Mutations in a minibinder designed against an NAD(FAD)-dependent dehydrogenase

The target is an NAD(FAD)-dependent dehydrogenase from Eubacteriales.

Target sequence: MMQREITCIGCPMGCNLIVQIENGEVVNVSGNSCKIGIDHAKKECTNPTRIVTTTFPVLNGIYPRVAVKTAEAIPKYKIEECMKALKDVAVTAPISRGDILFRNIVQTGINIVATQSVAKK

Starting minibinder sequence: GFHFYENFAFEFDEDDEEYIDIAANTQADLFNLFEEIEGKSKKEKRKILDEAIEELTAQVEDPEKREELKEKYRKMVEAYLNQ

Backbone model:
Amino acid sequence: MMQREITCIGCPMGCNLIVQIENGEVVNVSGNSCKIGIDHAKKECTNPTRIVTTTFPVLNGIYPRVAVKTAEAIPKYKIEECMKALKDVAVTAPISRGDILFRNIVQTGINIVATQSVAKK
Amino acid sequence: GFHFYENFAFEFDEDDEEYIDIAANTQADLFNLFEEIEGKSKKEKRKILDEAIEELTAQVEDPEKREELKEKYRKMVEAYLNQ
């Protein structure tokens, strides 16, 4: 069981909410003055996002792998699908830090970018 | 290549771009080191990889974040050594 405190932004009251979470779902919300606070707690607590880092194989590079990350945080529930989509990706050197190496990962609109450069052999 | 670790990934809360980039680059450095040490004994590999984790994570100033990264990389190293 996980518990979080959040401030409701759905109304001018600004209630402080205590949210109980089990298995990625909100199971209890307290401290709310109205239904708006409950709905906001569920959205903020059940849709976490993460930056994901991994590596890609590099063809003709001075190193065999390059570090990459999601350019922005993606929904946590999409990370497994993201890794499956990247399973067979390989990239060709040269690679410059910041290069987009995979576009629109798992329909998030978010790209995968290089965090380092890898020169060509 | 290392088929088991080809898609090894880490997750981070979005707040510290420098920390995340250090973590990503360290992950790649460790993968590249696995290839360089492949012919060594398990004991030699562990010594080299433990030292590499310490050196690479020393860049992280926050001791709590630094220890979190070390734990991620220890899991990666254990998976490599026990394949």
């Amino acid at each position: 069981m996980m518990q979080r405190e959040i401030t409701c932004i759905g109304c001018p009251m600004g209630c402080n909410l205590i949210v109980q979470i089990e298995n990625g779902e909100v199971v209890n919300v307290s401290g709310n003055s109205c239904k708006i606070g409950i709905d906001h707690a569920k959205k903020e607590c059940t849709n976490p996002t993460r930056i994901v880092t991994t590596t890609f194989p590099v063809l003709n590079g001075i190193y065999p792998r390059v570090a990459v990350k999601t350019a922005e945080a993606i929904p946590k529930y999409k990370i497994e699908e993201c890794m499956k989509a990247l399973k067979d990706v390989a990239v060709t050197a040269p690679i410059s830090r910041g290069d987009i190496l995979f576009r629109n990962i798992v329909q998030t609109g978010i790209n995968i970018v290089a965090t380092q450069s890898v020169a060509k052999k | 290549g290392f088929h088991f670790y080809e898609n090894f990934a880490f997750e981070f809360d979005e707040d510290d771009e420098e920390y995340i980039d250090i973590a990503a680059n360290t992950q790649a450095d460790l993968f590249n080191l696995f290839e360089e040490i492949e012919g060594k004994s398990k004991k030699e590999k562990r010594k080299i990889l433990d030292e590499a984790i310490e050196e690479l994570t020393a860049q992280v100033e926050d001791p709590e974040k630094r220890e979190e990264l070390k734990e991620k990389y220890r899991k990666m190293v254990e998976a490599y050594l026990n394949q």

All structures and binding outcomes here are model predictions, and experiments might show something different.

The first candidate carries the binder mutations Glu6→His and Asn7→His, and by the model it is about as likely to bind as the starting design, which remains the incumbent. Loop residue 6 exchanges a backbone hydrogen bond to target Arg65 for packing against target Lys87, while residue 7 loses contacts that were only marginal. These changes may roughly cancel.

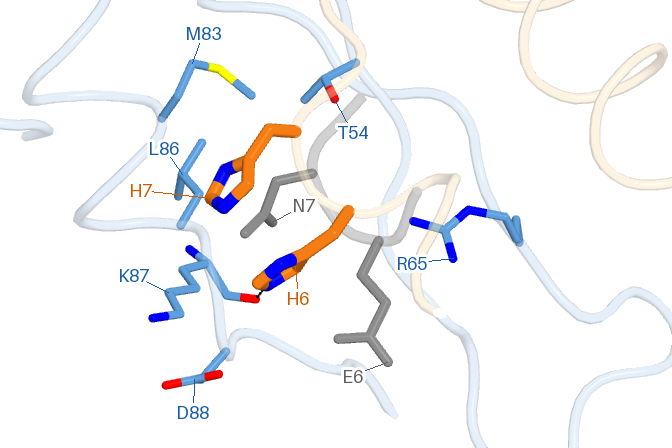
Glu6→His and Asn7→His near target Thr54, Arg65, Met83 and Lys87, with old side chains in gray, new ones in orange and target residues in blue. In every panel, a dashed line is a polar contact in that particular model; only those that persist from model to model count as bonds in the text.

Phe12→Tyr makes binding more likely in the model, and this candidate becomes the incumbent. Both residues, in the binder's first strand, form a backbone hydrogen bond with target Ile51 and rest against target Thr53, so the local contacts do not explain the gain. Elsewhere, binder Asn32 gains packing with target Arg65, and binder Gln27 releases target Thr53 and Thr54.

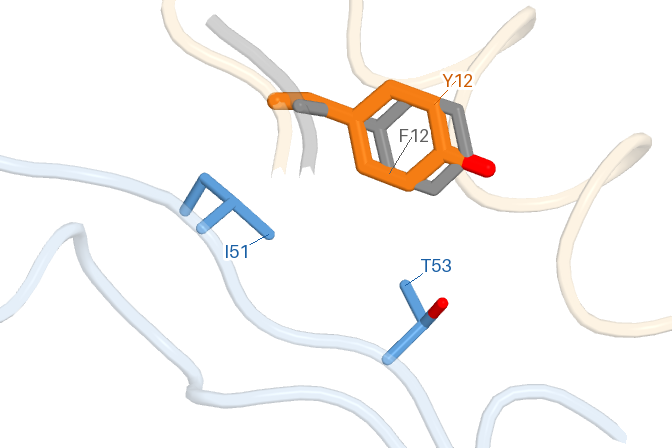
Phe12→Tyr beside target Ile51 and Thr53.

Combining Tyr5→Trp, Asn25→Gln and Phe31→Asn gives a candidate predicted to be far less likely to bind. Asn25, in the binder's first helix, hydrogen-bonds to the backbone and side chain of target Thr115, whereas the longer Gln retains only contact with target Gln116. Trp5 loses the tyrosine's contact with target Arg65, and Asn31 replaces packing against target Thr55 with a hydrogen bond. The lost Thr115 bonds are a plausible cause, but no mutation is isolated.

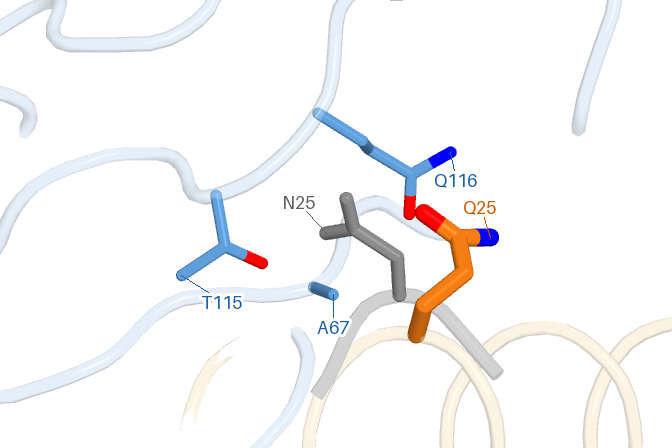
Asn25→Gln with target Ala67, Thr115 and Gln116.

With Tyr5→Phe and Tyr12→Phe, the modelled likelihood of binding is essentially unchanged, and the incumbent keeps both tyrosines. Residue 5 loses contact with target Arg65, while Phe12 preserves the interactions with target Ile51 and Thr53. The earlier advantage of the Tyr12 hydroxyl is not evident in this combination.

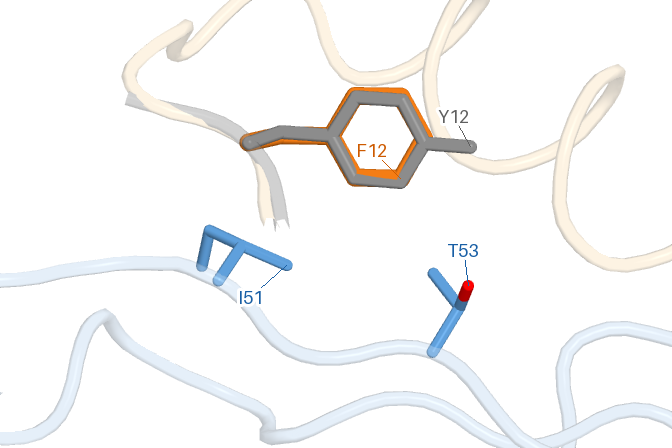
Tyr12→Phe next to target Ile51 and Thr53.

Glu36→Ala leaves the design neither more nor less likely to bind, by the model, and is not kept. Neither side chain at this helical position makes lasting contact with the target, which probably explains why the charge is dispensable.

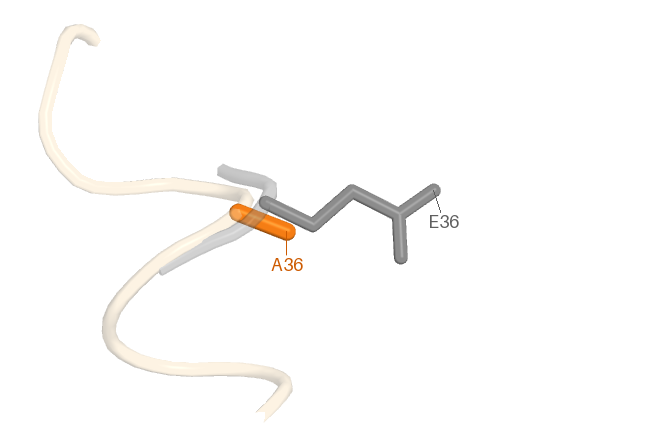
Glu36→Ala, with no target residue near enough to be drawn.

Asn7→His alone also makes no appreciable difference to predicted binding, so the incumbent stands. In this background, neither the amide nor the imidazole at this loop position settles against the target.

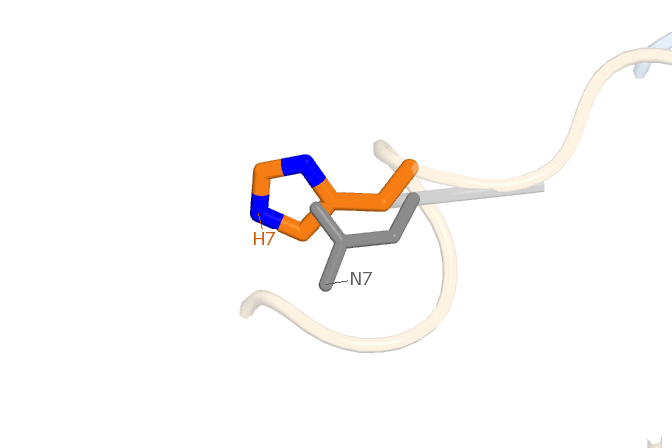
Asn7→His, with no target residue within drawing range.

The candidate bearing Asn25→Met is far less likely to bind, according to the model. Methionine cannot reproduce the amide's hydrogen bonds to target Thr115, and it only grazes that residue and target Ala67 and Gln116. As this mutation stands alone, it suggests that the site needs a short amide, consistent with the earlier candidate containing Gln25.

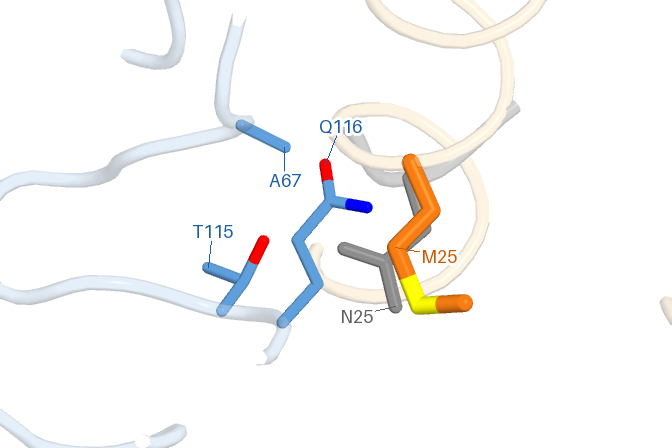
Asn25→Met facing target Ala67, Thr115 and Gln116.

Tyr12→Glu together with Asp21→Gly sharply lowers the predicted likelihood of binding. Glu12 maintains the backbone pairing with target Ile51 but no longer covers target Thr53. In the first helix, Gly21 gives up a salt bridge to target Lys69 and packing against target Thr115, and binder Asn25 loses its bond to the Thr115 backbone. Either mutation could be responsible, and glycine may also loosen the helix.

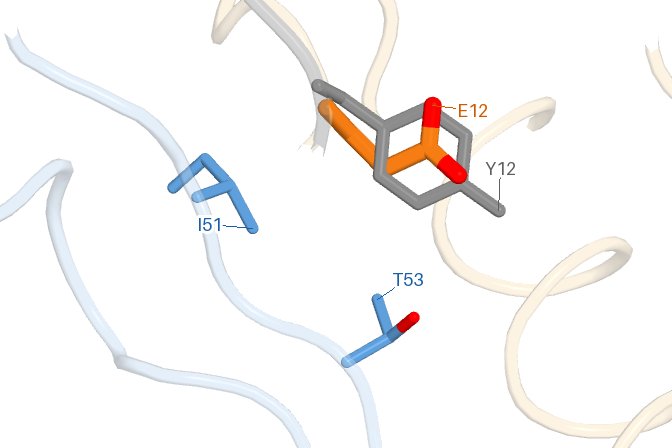
Tyr12→Glu alongside target Ile51 and Thr53.

For Tyr12→Asn with Glu35→Ser, the model finds binding less likely. Asn12 adds hydrogen bonds to the backbone of target Ile51 and to target Thr53, but lacks the ring that lay against Thr53. The short Ser35 scarcely reaches target Pro64, against which the glutamate rested. The new polar bonds apparently do not offset the lost packing, although the two mutations cannot be separated.

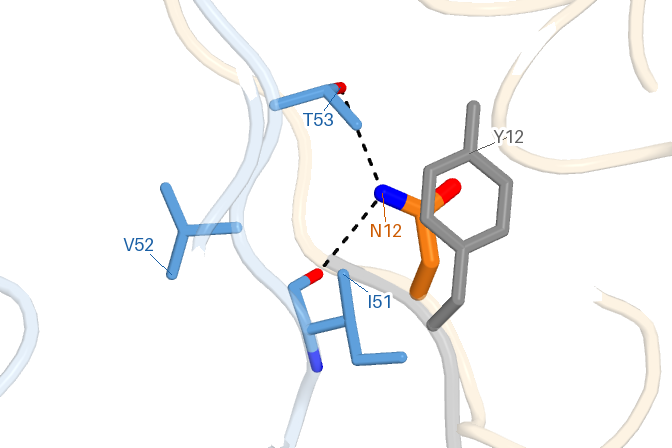
Tyr12→Asn with target Ile51, Val52 and Thr53.

Asp21→Ser yields a candidate that the model considers far less likely to bind. Serine hydrogen-bonds to target Arg97 but forfeits the salt bridge to target Lys69 and the contact with target Thr115, and binder Asn25 again loses its bond to the Thr115 backbone. A neutral hydroxyl seems a poor substitute for a carboxylate beside these basic residues.

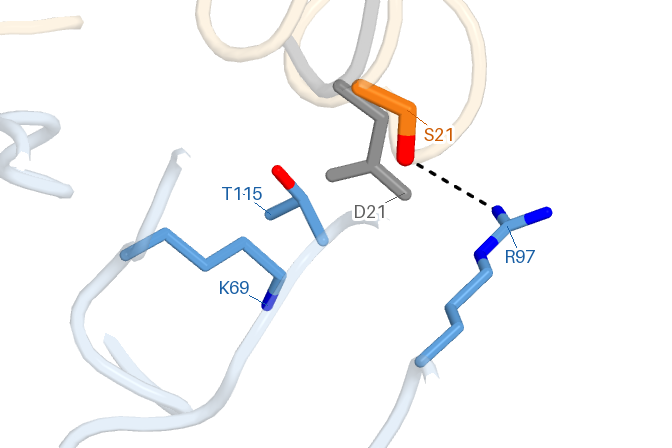
Asp21→Ser near target Lys69, Arg97 and Thr115.

Asp21→Ala likewise makes predicted binding far less likely. The methyl group forms no salt bridge and merely brushes target Arg97 and Thr115. Alanine suits helices well, so the results with Gly, Ser and Ala are more readily explained by loss of the aspartate's interactions than by an unstable helix.

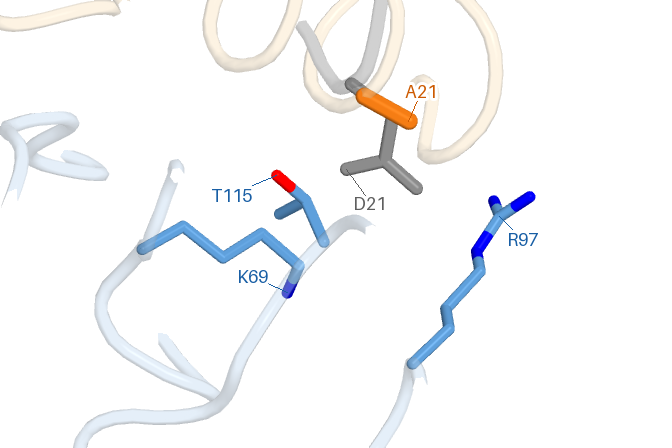
Asp21→Ala near target Lys69, Arg97 and Thr115.

The candidate pairing Glu11→Gln with Gln27→His is more likely to bind, by the model, and both mutations join Tyr12 in the incumbent. Strand residue 11 still lies against target Arg50 and Ile79, though without its salt bridge to Arg50. On the helix, His27 contacts target Thr54 as well as Thr55, where the glutamine reached only Thr55. A flat, polar ring may fit these threonines better, but the pair does not show which mutation supplies the gain.

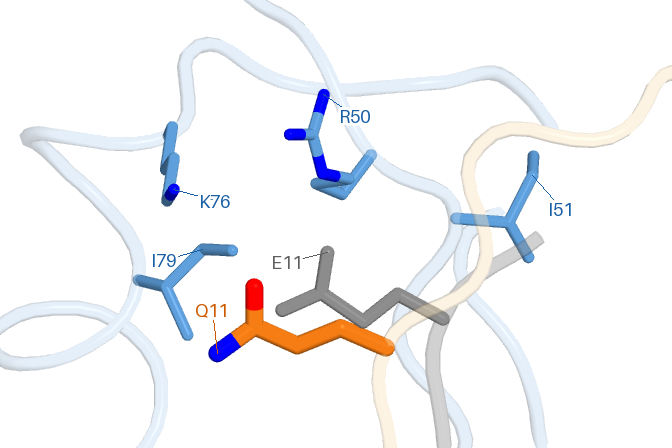
Glu11→Gln among target Arg50, Ile51, Lys76 and Ile79.

When Tyr12→Asn is combined with Ala24→Gly, binding becomes far less likely in the model. Asn12 touches target Ile51, but the backbone pairing with it and the packing against target Thr53 are gone. Gly24 lacks the methyl group that sat against target Thr53 and Thr115. The binder's strand and helix thus both loosen their hold on Thr53, which may account for the size of the drop.

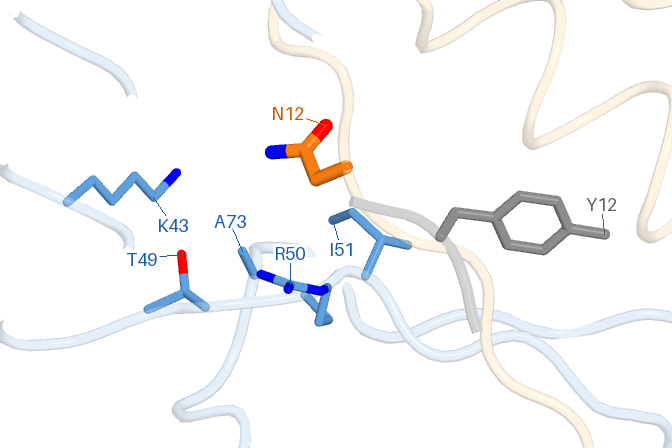
Tyr12→Asn, with the old binder laid onto the new pose, near target Thr49, Arg50, Ile51 and Ala73.

Asn7→His, Gln11→Glu and Glu17→Pro together leave the computed likelihood of binding about level, and none is carried forward. Glu11 restores the salt bridge to target Arg50, and binder Asp13 also pairs with that arginine, while residues 7 and 17 have no persistent target contact before or after. Charge at position 11 therefore seems to matter little, which points indirectly to His27 as the source of the earlier gain.

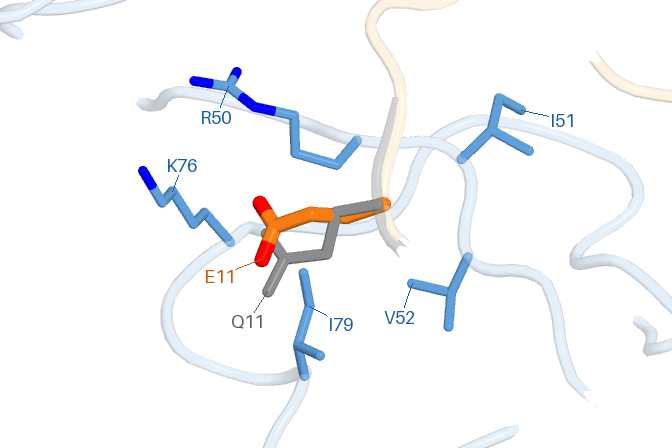
Gln11→Glu among target Arg50, Ile51, Lys76 and Ile79.

Introducing Asn7→His, Phe31→Glu and Tyr73→Met raises the predicted likelihood of binding, and all three enter the incumbent. Phe31 only leaned against target Arg65, whereas Glu31 keeps that contact, adds a salt bridge to it and hydrogen-bonds to target Thr55. His7 now hydrogen-bonds to target Thr54 and the Thr55 backbone and lies against target Met83. Residue 73, in the third helix, stays out of the interface. Charge complementarity at position 31 is an attractive explanation, since earlier candidates with His7 brought no gain, but the newly engaged histidine may also contribute.

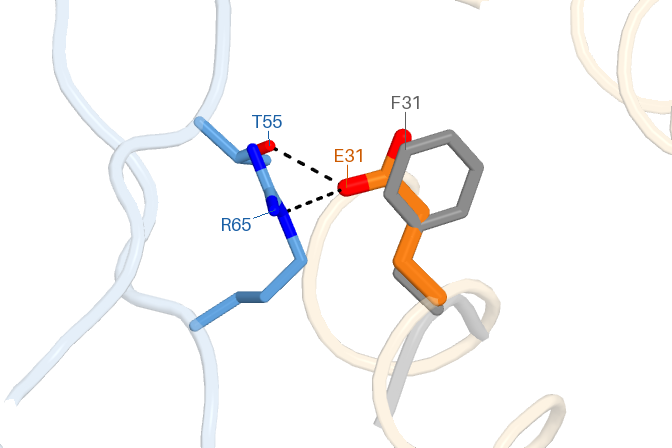
Phe31→Glu beside target Thr55 and Arg65.

His27→Phe is less likely to bind than the incumbent, the model predicts. The phenyl ring does not maintain the histidine's contacts with target Thr54 and Thr55, and binder Ala24 loses its packing against target Thr115. Aromatic character alone appears insufficient, and the smaller, polar imidazole probably suits this hydroxyl-bearing surface better.

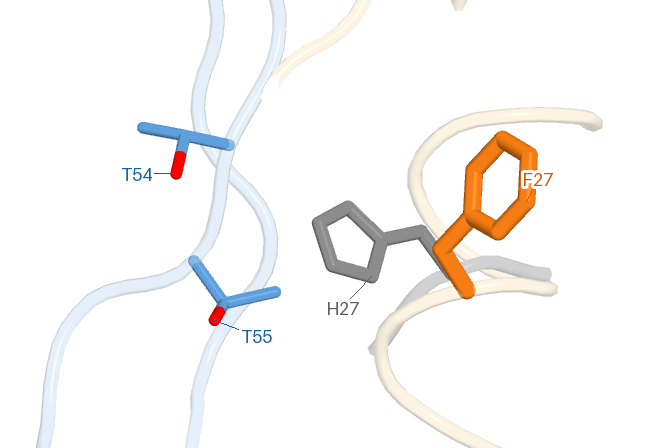
His27→Phe with target Thr54 and Thr55.

A candidate with Ala9→Gly, Asn25→Ser and Glu31→Leu is, by the model, far less likely to bind. Gly9 in the loop retains only a glancing contact with target Met83, and Ser25 loses the hydrogen bond to target Thr115. Leu31 still sits against target Thr55 and Arg65 but offers neither a hydrogen bond nor a salt bridge. The result fits the sensitivity of position 25, though any of the three mutations may share the cost.

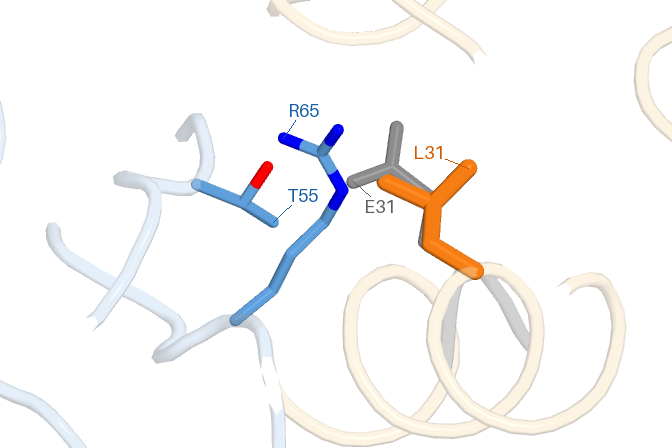
Glu31→Leu beside target Thr55 and Arg65.

The best design overall is the incumbent carrying Asn7→His, Glu11→Gln, Phe12→Tyr, Gln27→His, Phe31→Glu and Tyr73→Met. The model finds it far more likely to bind than the starting design and predicts its interface with confidence.

Final sequence: GFHFYEHFAFQYDEDDEEYIDIAANTHADLENLFEEIEGKSKKEKRKILDEAIEELTAQVEDPEKREELKEKMRKMVEAYLNQ

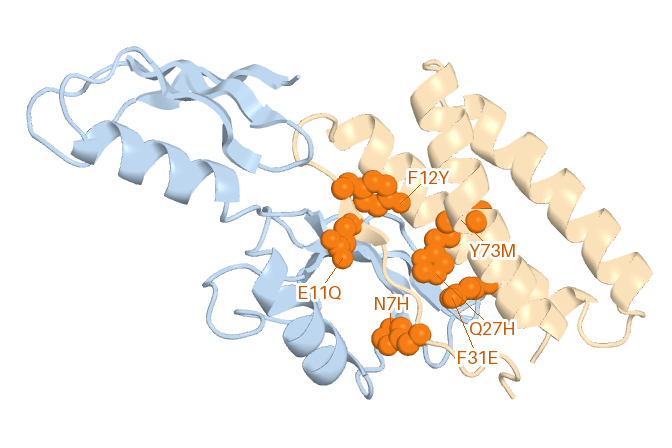
The whole final complex, with the target in pale blue, the binder in pale orange and the side chains that differ from the start as orange spheres.

Against this target, the predictions favor a binder that pairs a strand, through the backbones of residues 10 and 12, with target Thr53 and Ile51, and lays a helix alongside. The clearest preferences on that helix are an acidic Asp21 facing target Lys69 and Arg97, and the short amide of Asn25 bonding to target Thr115. Position 27 favors histidine over phenylalanine against target Thr54 and Thr55. Combined mutations give less direct support for Ala24 against target Thr53 and Thr115, Glu31 at target Thr55 and Arg65, and His7 near target Thr54. Position 12 does best with an aromatic ring over target Thr53, tyrosine matching or bettering phenylalanine, while position 11 appears to accept Glu or Gln and position 36 needs no charge.

The predictions disfavor replacing Asp21 with a small neutral residue, exchanging Asn25 for a longer or smaller side chain, and placing a phenyl ring at position 27. Candidates that lose the ring at position 12 or put glycine at an interface position also fare poorly.